The target is a DUF305 domain-containing protein from Bacillaceae.

Target sequence: MNGVQADVQLTQNEKAYYENYQSILGVMKKEMEEAPETGNPSLDFIYEMIPHHEAAVSMSENVLTYGQNDKVKQLAKNIIKEQLAGIEKMEALEKQLKLNPKVNKLAEKSYLKAYQGIYQKMITAMEDAKPTGNIDKDFLEEMIPHHEGAIKMGANILKYTQNKELKSIVQHIIVTQKKQAREMKALLKSIQ

Starting antibody Fv, numbered sequentially along each chain: VH: EVQLVESGGGLVQPGGSLRLSCEASEINSRRYLYNWVRQAPGKGLEWVSIIKFNGYTNYADSVKGRFTISRDNSKNTMYLQMNSLRAEDTAVYYCARRNLVDYKLFWGQGTLVTVSS VL: QSVLTQPPSVSAAPGQKVTISCSGSSSFINSTFLSWYQQLPGTAPKLLIYDIDKRHSGIPDRFSGSKSGTSATLGITGLQTGDEADYYCGTVDVVQLTYVFGGGTKLTVL

Predicted structure:
């Protein structure tokens, strides 16, 4: 970040939207950073990914309140539906994994090292999303790095987890969020 | 299909307390925002309080510091603890639930709170 | 003072059309969460229109929603005496956890 923000005239709505985004990002950072280190990479991933998904729901609600583009709003509705379904699956699996915890602290160390690198790059890219004068563009620029982070977090846990149900959940996350990221990039190009 | 059932209303003196309950008939709710909305006799709808699944809350200025919204997810029940009641708190209190997936707000039948000497 | 403004009353004869306005800031009027509610005398409010212009299941198609600029509108055609009620618009900011209703409009069917 160059430390110089463009002098963009923001509407009252975009100021409120951006303040909401900053609050959502702050909560996501706190909850992901406080996620338990359980000795089990699969459980660690679930504890990290649930707050990541909750942030996407809140970010999408933010654009549903303040945004104006119908295609962006429809995408946001789809993101909410997918993210809530994913949270429910991960919560069900969390309960199952707690009954038979499998500890491997060496694997966990390697997992967490890669995770922290992915996390920091994602946070930097999300913080670099600045107001553009268009709330629909702002949302797309915020959500793209959020999705790309999830794809990389998913690729990381697939190297460590032996749990077939988690592999299925994560493969769905990767496929769906890649598709949505491409859709968001196309929408971003199309908005004047 | 969805039933919201309020209870706990009644007659109370100024300065008194009441606890309202709202039971959902079907599901435990990660997907829902719960609200209390009240309506004084002959008046319009006044939002009172909201709670998210994660416990984040907000209140109308007129009740802040006196009312506390809470939920017990294991019981599918939302509560409104009302303290330091005033005559102007006299109203029918509605439980209202917003579904995050389809964006719809549904209402219970209400419970009457009367604050009178 | 309400941030969503409705006329206090409207009236029309049976069979006629009536509209009820809800005015406010652009963000409130264009919000996905903007909805309309009917409250028959002595009953709880019930959902008519959500997401600005979408009818809830079971609501007759003579009820409609629309928006223009800083105003949203509930339309009722083929007015019946059973439509005599109070009508409210409302919206929520689910991130800031703030909720607002319009002041309500009393519809009288003459």
């Amino acid at each position: 970040m160059n430390g110089v923000q463009a002098d963009v005239q923001l509407t009252q709505n975009e100021k409120a939207y951006y303040e909401n985004y900053q609050s959502i990002l702050g909560v996501m950072k706190k909850e992901m950073e406080e996620a338990p280190e359980t000795g089990n990479p699969s459980l660690d991933f679930i504890y990290e990914m649930i707050p990541h998904h909750e942030a996407a729901v809140s970010m999408s609600e933010n654009v549903l309140t303040y945004g104006q583009n119908d295609k962006v709003k429809q995408l946001a509705k789809n993101i909410i539906k997918e993210q809530l379904a994913g949270i429910e699956k991960m919560e069900a699996l969390e309960k199952q994994l707690k009954l038979n915890p499998k500890v491997n602290k060496l694997a966990e160390k390697s997992y967490l090292k890669a995770y922290q690198g992915i996390y920091q790059k994602m946070i930097t890219a999300m913080e670099d999303a600045k107001p553009t004068g268009n709330i629909d563009k702002d949302f797309l620029e915020e959500m793209i790095p959020h999705h790309e982070g999830a794809i990389k977090m998913g690729a990381n846990i697939l190297k460590y987890t032996q749990n077939k149900e988690l592999k299925s959940i994560v493969q769905h996350i990767i496929v769906t969020q890649k598709k949505q990221a491409r859709e968001m990039k196309a929408l971003l190009k199309s908005i004047q | 299909e969805v039933q919201l059932v309020e209870s706990g209303g009644g007659l109370v003196q100024p300065g008194g307390s009441l606890r309202l309950s709202c039971e959902a008939s079907e599901i435990n709710s990660r997907r829902y925002l719960y609200n209390w909305v009240r309506q004084a006799p002959g008046k319009g709808l006044e939002w009172v309080s909201i709670i998210k699944f994660n416990g984040y809350t907000n209140y109308a200025d007129s009740v802040k510091g006196r009312f506390t919204i809470s939920r017990d997810n294991s019981k599918n029940t939302m509560y409104l603890q009302m303290n330091s009641l005033r005559a102007e708190d006299t109203a029918v209190y509605y439980c209202a639930r917003r579904n995050l997936v389809d964006y719809k707000l549904f209402w219970g039948q209400g419970t009457l709170v009367t604050v009178s000497s | 003072q309400s941030v969503l403004t409705q006329p206090p009353s409207v009236s029309a004869a049976p069979g006629q059309k009536v509209t009820i306005s809800c005015s406010g800031s652009s963000s409130f009027i264009n919000s996905t969460f903007l909805s309309w509610y009917q409250q028959l005398p002595g009953t709880a409010p019930k959902l008519l229109i959500y997401d600005i212009d979408k009818r809830h299941s079971g609501i007759p198609d003579r009820f409609s929603g629309s928006k223009s600029g800083t105003s949203a509108t509930l339309g009722i055609t083929g007015l019946q005496t059973g439509d005599e009620a109070d009508y409210y618009c409302g919206t929520v900011d689910v991130v800031q956890l703030t909720y607002v209703f319009g002041g309500g409009t009393k519809l009288t069917v003459l």

All structures and outcomes here were computed, and none was confirmed by experiment.

The first candidate was VH Asn99Asp/VL Val94Pro. Asn99, in CDR-H3, had no steady target contact, while Val94, in CDR-L3, rested against target Glu61. The pair was predicted to be advantageous and became the template, the best design so far. Asp99 stayed clear of the target and Pro94 still met Glu61. Proline may have stiffened the loop, but the contacts did not explain the gain.

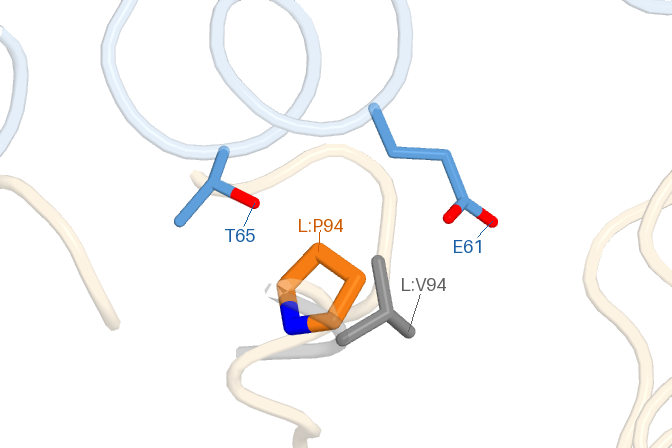
VL Val94Pro near target Glu61 and Thr65, with the old side chain gray, the new one orange and target residues blue. These views use one predicted model apiece and draw its polar contacts as dashes; some don't hold up in repeat predictions, and the text doesn't count them.

VL Asp93Ile/Leu97Met changed two more CDR-L3 residues. Asp93 only grazed target Asn20 and Tyr66, and Leu97 had no lasting contact. This too was predicted to be advantageous, and both substitutions were kept. Ile93 made no steady contact and Met97 brushed Glu61, but VL Pro94 moved from Glu61 onto target Asn62, Thr65 and Tyr66. The benefit probably came from reseating the loop.

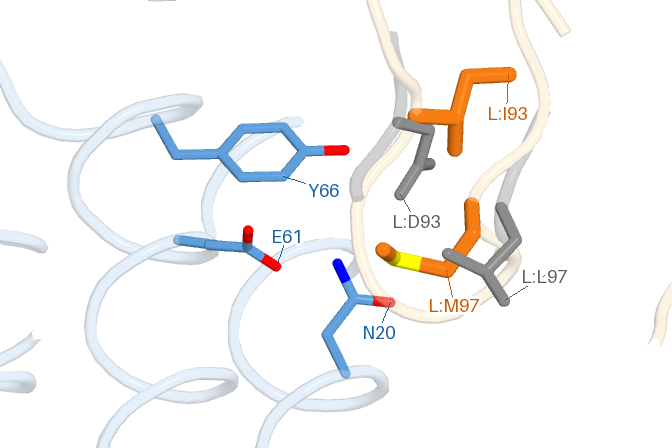
VL Asp93Ile/Leu97Met with target Asn20, Glu61 and Tyr66.

In VH Arg31Ile/Phe53Ile, both original residues were peripheral: Arg31 in CDR-H1 skimmed target Leu84 and Glu88, and Phe53 in CDR-H2 skimmed Glu91. The prediction was that the pair would be damaging. Ile31 packed against Glu88 and Ile53 remained marginal, while VH Arg30 lost its salt bridge to target Glu54 and its packing on Ile87 and Glu91. Disturbing that neighbor may have been the cost.

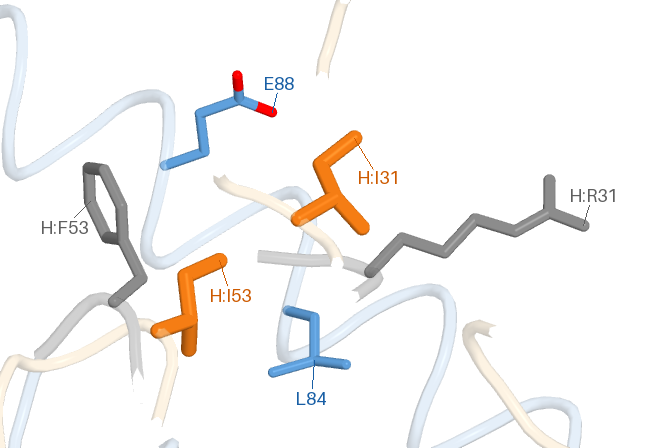
VH Arg31Ile/Phe53Ile near target Leu84 and Glu88, with the old binder overlaid on the new pose.

Next came VH Tyr103Phe/VL Pro94Leu. Tyr103, in CDR-H3, lay against target Leu64 and Lys77, and Pro94 against Asn62, Thr65 and Tyr66. Together the substitutions were predicted to be damaging. Phe103 kept both partners, whereas Leu94 traded proline's for Glu61, making the loss of the compact ring the likelier cause.

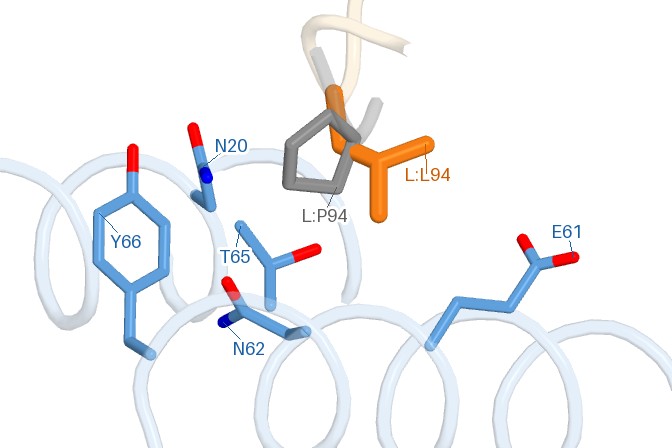
VL Pro94Leu with target Asn20, Glu61, Asn62, Thr65 and Tyr66.

VH Arg31Phe/VL Ser27Asp replaced the arginine near target Leu84 and Glu88 and a CDR-L1 serine that sat against target Tyr66. It was predicted to be severely damaging. The complex could not be modelled with confidence, so no contacts were available to explain the result.

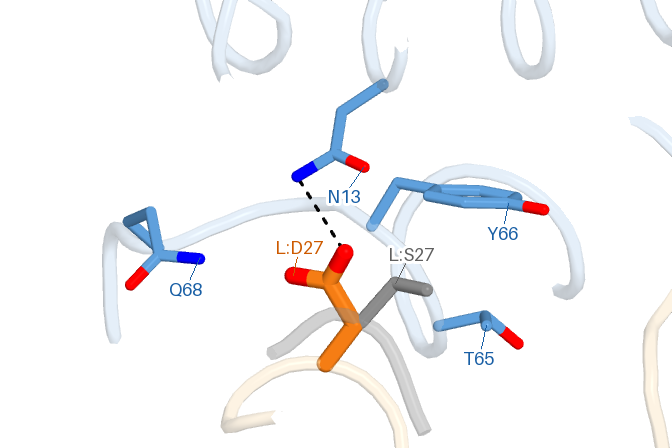
VL Ser27Asp with target Asn13, Thr65, Tyr66 and Gln68.

VH Ser29Val/VL Pro94Asp altered a CDR-H1 serine just reaching target Glu88, along with the proline on Asn62, Thr65 and Tyr66. This candidate was also predicted to be highly damaging. Val29 had no steady contact and Asp94 only grazed Tyr66. VH Lys52 replaced VH Arg98 in a salt bridge to target Glu61, suggesting a shifted pose. A carboxylate probably suited proline's site poorly, so close to that glutamate.

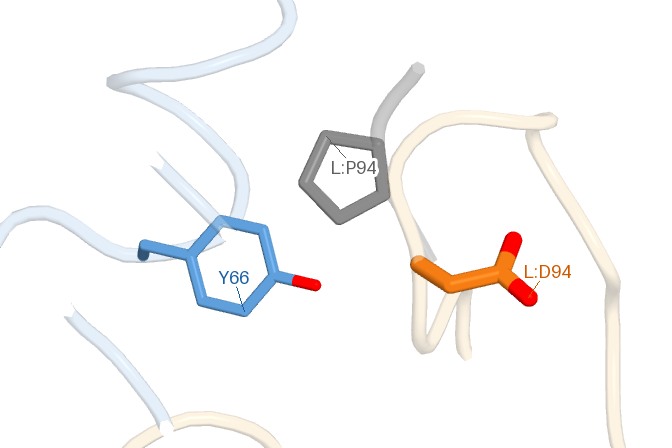
VL Pro94Asp near target Tyr66, with the old binder overlaid on the new pose.

In VH Asn54Asp/VL Val95Asn, the CDR-H2 asparagine had lightly touched target Glu54, and the CDR-L3 valine had packed against target Asn20 and Ile24. The predicted effect was strongly damaging. Asp54 lost contact, Asn95 left Ile24, and VH Leu100 came off target Leu84. Charge repulsion at Glu54 and lost hydrophobic packing were both plausible causes.

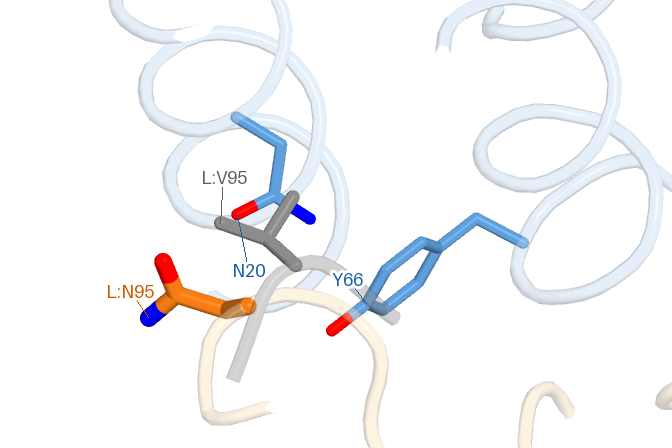
VL Val95Asn near target Asn20 and Tyr66, with the old binder overlaid on the new pose.

VH Tyr56Asn/Tyr103Gly removed two aromatic rings, one in CDR-H2 with no steady contact and one against target Leu64 and Lys77. The pair was predicted to be tolerated, with no real change, and the template stayed. Neither new residue engaged the target, although VH Arg30 gained contacts with Glu88. Tyr103's packing appeared dispensable.

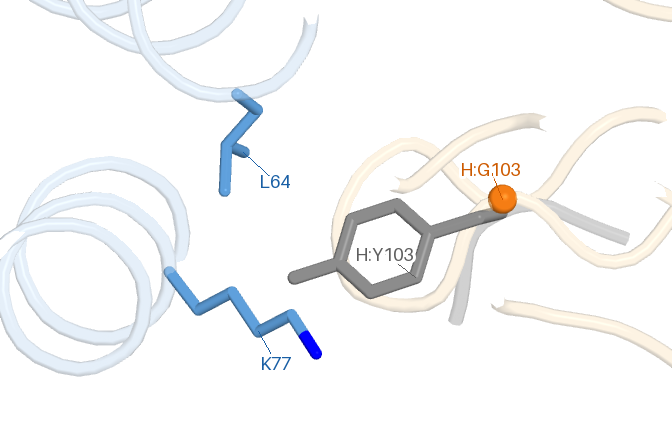
VH Tyr103Gly with target Leu64 and Lys77.

VH Tyr56Lys/VL Ser27Ala revisited the unengaged tyrosine and the serine against target Tyr66. Predicted to be advantageous, it became the new template. Lys56 formed a salt bridge with target Glu31, and Ala27 kept the packing on Tyr66. VH Asn54 gained a hydrogen bond to target Glu54, and VH Arg30 gained packing and a backbone hydrogen bond at Glu88. The new charge pair offered a likely explanation, though alanine may have contributed.

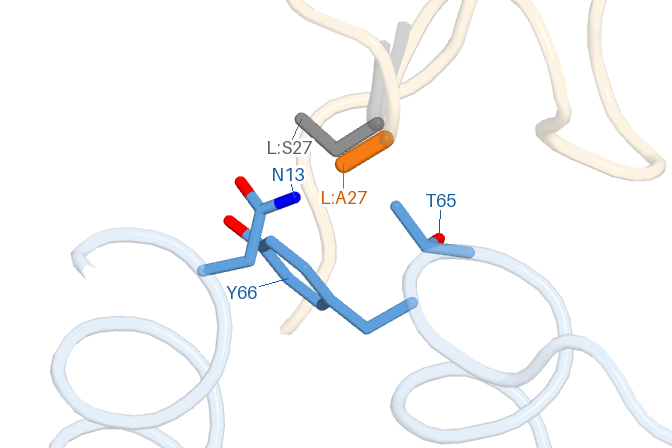
VL Ser27Ala with target Asn13, Thr65 and Tyr66.

VH Arg30Tyr/VL Thr32Tyr changed two well-connected residues. Arg30 formed salt bridges with target Glu54 and Glu91 and also contacted Ile87 and Glu88. Thr32, in CDR-L1, packed on target Leu64 and hydrogen-bonded to its backbone. The combination was predicted to be damaging. Tyr30 still met Ile87 and hydrogen-bonded to Glu91, while Tyr32 kept the backbone-to-backbone bond and reached Lys77. The unreplaced salt bridges may have mattered most.

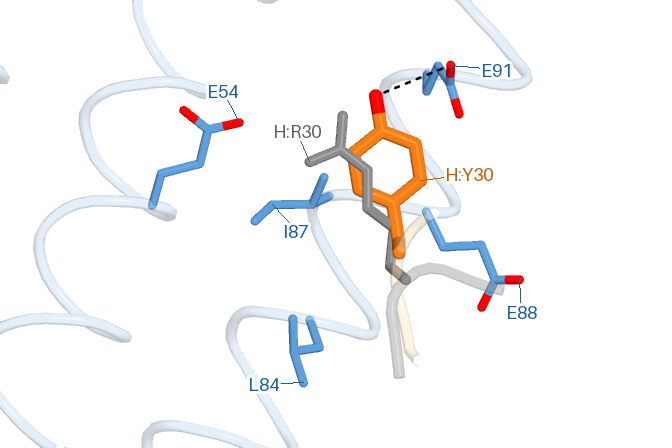
VH Arg30Tyr with target Glu54, Leu84, Ile87, Glu88 and Glu91.

VH Arg31Lys/VL Ala27Ser exchanged the arginine skimming target Leu84 and Glu88 and restored serine against Tyr66. Conservative as they were, the substitutions were predicted to be damaging. Ser27 still met Tyr66, but Lys31 only brushed Leu84, and VH Ser29 and Arg30 both lost their hydrogen bonds to Glu88. Arg31 may have helped position its loop in a way that charge alone could not.

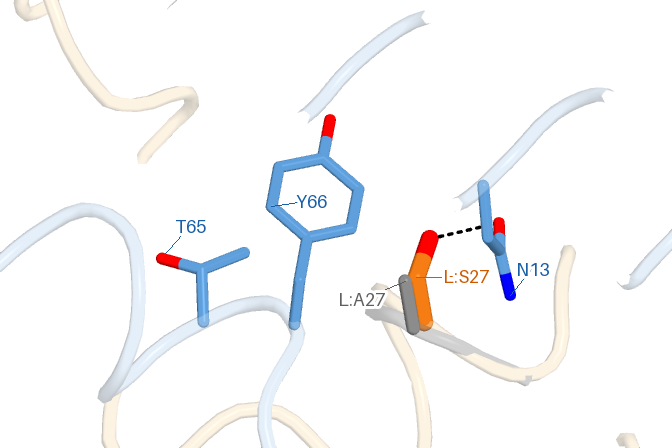
VL Ala27Ser with target Asn13, Thr65 and Tyr66.

VH Arg30Ile/Leu100Pro replaced the arginine bridging target Glu54 and Glu91 and a CDR-H3 leucine lying on Leu84. The prediction was that this would be tolerated, with little net change, and it was not adopted. Ile30 hardly reached Glu91, but VH Arg31 took over that salt bridge and packed on Leu84, as did Pro100. This compensation, unseen with Tyr30, could explain the different outcomes.

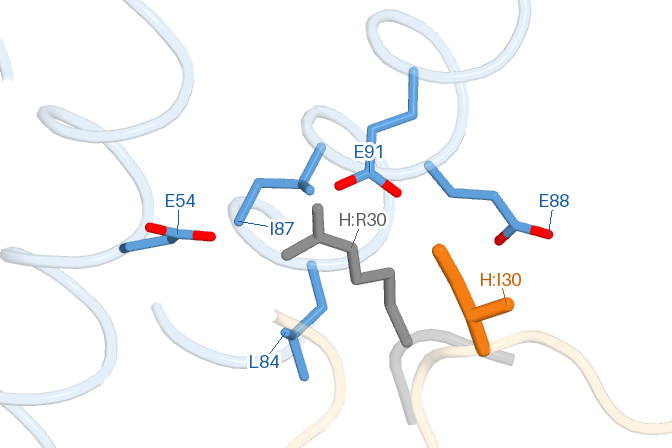
VH Arg30Ile with target Glu54, Leu84, Ile87, Glu88 and Glu91.

In VH Val101Asp/VL Ser31Asn, the CDR-H3 valine had rested on target Lys81 and the CDR-L1 serine on Thr65. This pair was predicted to be very damaging. Asn31 stayed on Thr65, but Asp101 only grazed Lys81 and Leu84, forming no salt bridge, and VH Ser29 and Arg30 lost Glu88. Valine had probably been using the hydrocarbon stem of the lysine, a poor partner for a carboxylate.

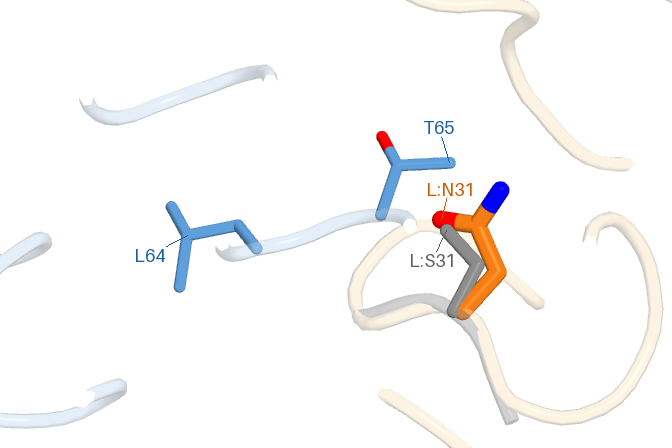
VL Ser31Asn with target Leu64 and Thr65.

VH Arg31Lys/Val101Ala returned to the arginine near target Leu84 and Glu88 and the valine on Lys81. Again the predicted effect was damaging. Lys31 had no steady contact, Ala101 scarcely reached Lys81, and the same CDR-H1 hydrogen bonds to Glu88 disappeared. Both a loosened loop and reduced nonpolar bulk could have contributed.

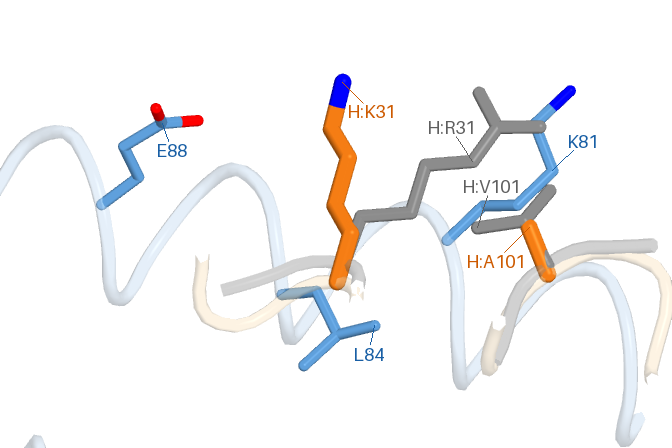
VH Arg31Lys/Val101Ala with target Lys81, Leu84 and Glu88.

VH Tyr103Asp/VL Thr32Val altered the tyrosine against target Lys77 and the threonine bonded to Leu64. It was predicted to be tolerated, essentially matching the template, which was retained. Asp103 only brushed Lys77. Val32 lacked threonine's hydroxyl bond but kept the backbone-to-backbone bond and packed on Leu64 and Lys77, suggesting that the hydroxyl was expendable.

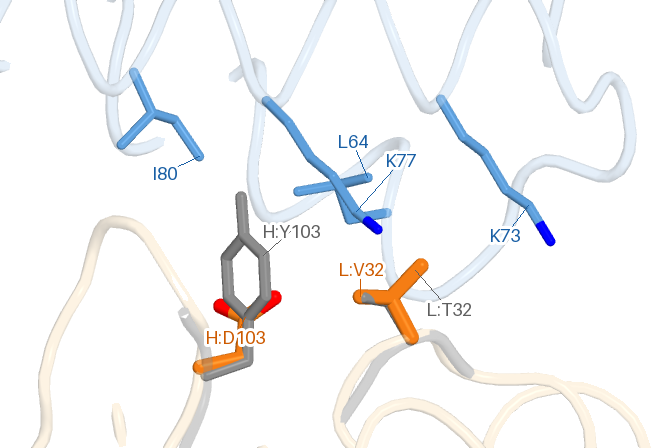
VH Tyr103Asp/VL Thr32Val with target Leu64, Lys73, Lys77 and Ile80.

The best design overall carried VH Tyr56Lys/Asn99Asp and VL Ser27Ala/Asp93Ile/Val94Pro/Leu97Met. It was predicted to be far better than the start, with a confidently modelled interface.

Final sequence: VH: EVQLVESGGGLVQPGGSLRLSCEASEINSRRYLYNWVRQAPGKGLEWVSIIKFNGKTNYADSVKGRFTISRDNSKNTMYLQMNSLRAEDTAVYYCARRDLVDYKLFWGQGTLVTVSS VL: QSVLTQPPSVSAAPGQKVTISCSGSSAFINSTFLSWYQQLPGTAPKLLIYDIDKRHSGIPDRFSGSKSGTSATLGITGLQTGDEADYYCGTVIPVQMTYVFGGGTKLTVL

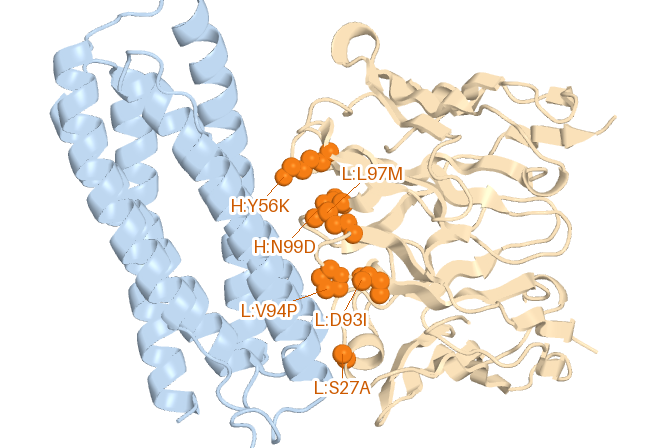
The final complex, with the target pale blue, the binder pale orange and side chains differing from the start as orange spheres.

Because substitutions came in pairs, the lessons for single positions remained inferences. The predictions favored positive charges facing the target's helical glutamates: VH Arg30 at Glu54 and Glu91, VH Lys56 at Glu31, and VH Arg98 at Glu61, with VL Asp51 answering target Lys77. Every candidate replacing VH Arg31 fared worse, despite its light contacts.

They also favored compact nonpolar side chains: VL Pro94 at target Asn62 and Thr65, VL Val95 at Asn20 and Ile24, VL Ala27 at Tyr66, and VH Val101 at Lys81, alongside leucine or proline at VH 100 on Leu84. VL 32 consistently offered its backbone to target Leu64, while VH 103 accepted very different side chains. What the predictions most disfavored were candidates placing aspartate at VL 27, VL 94, VH 54 or VH 101, or asparagine in place of VL Val95.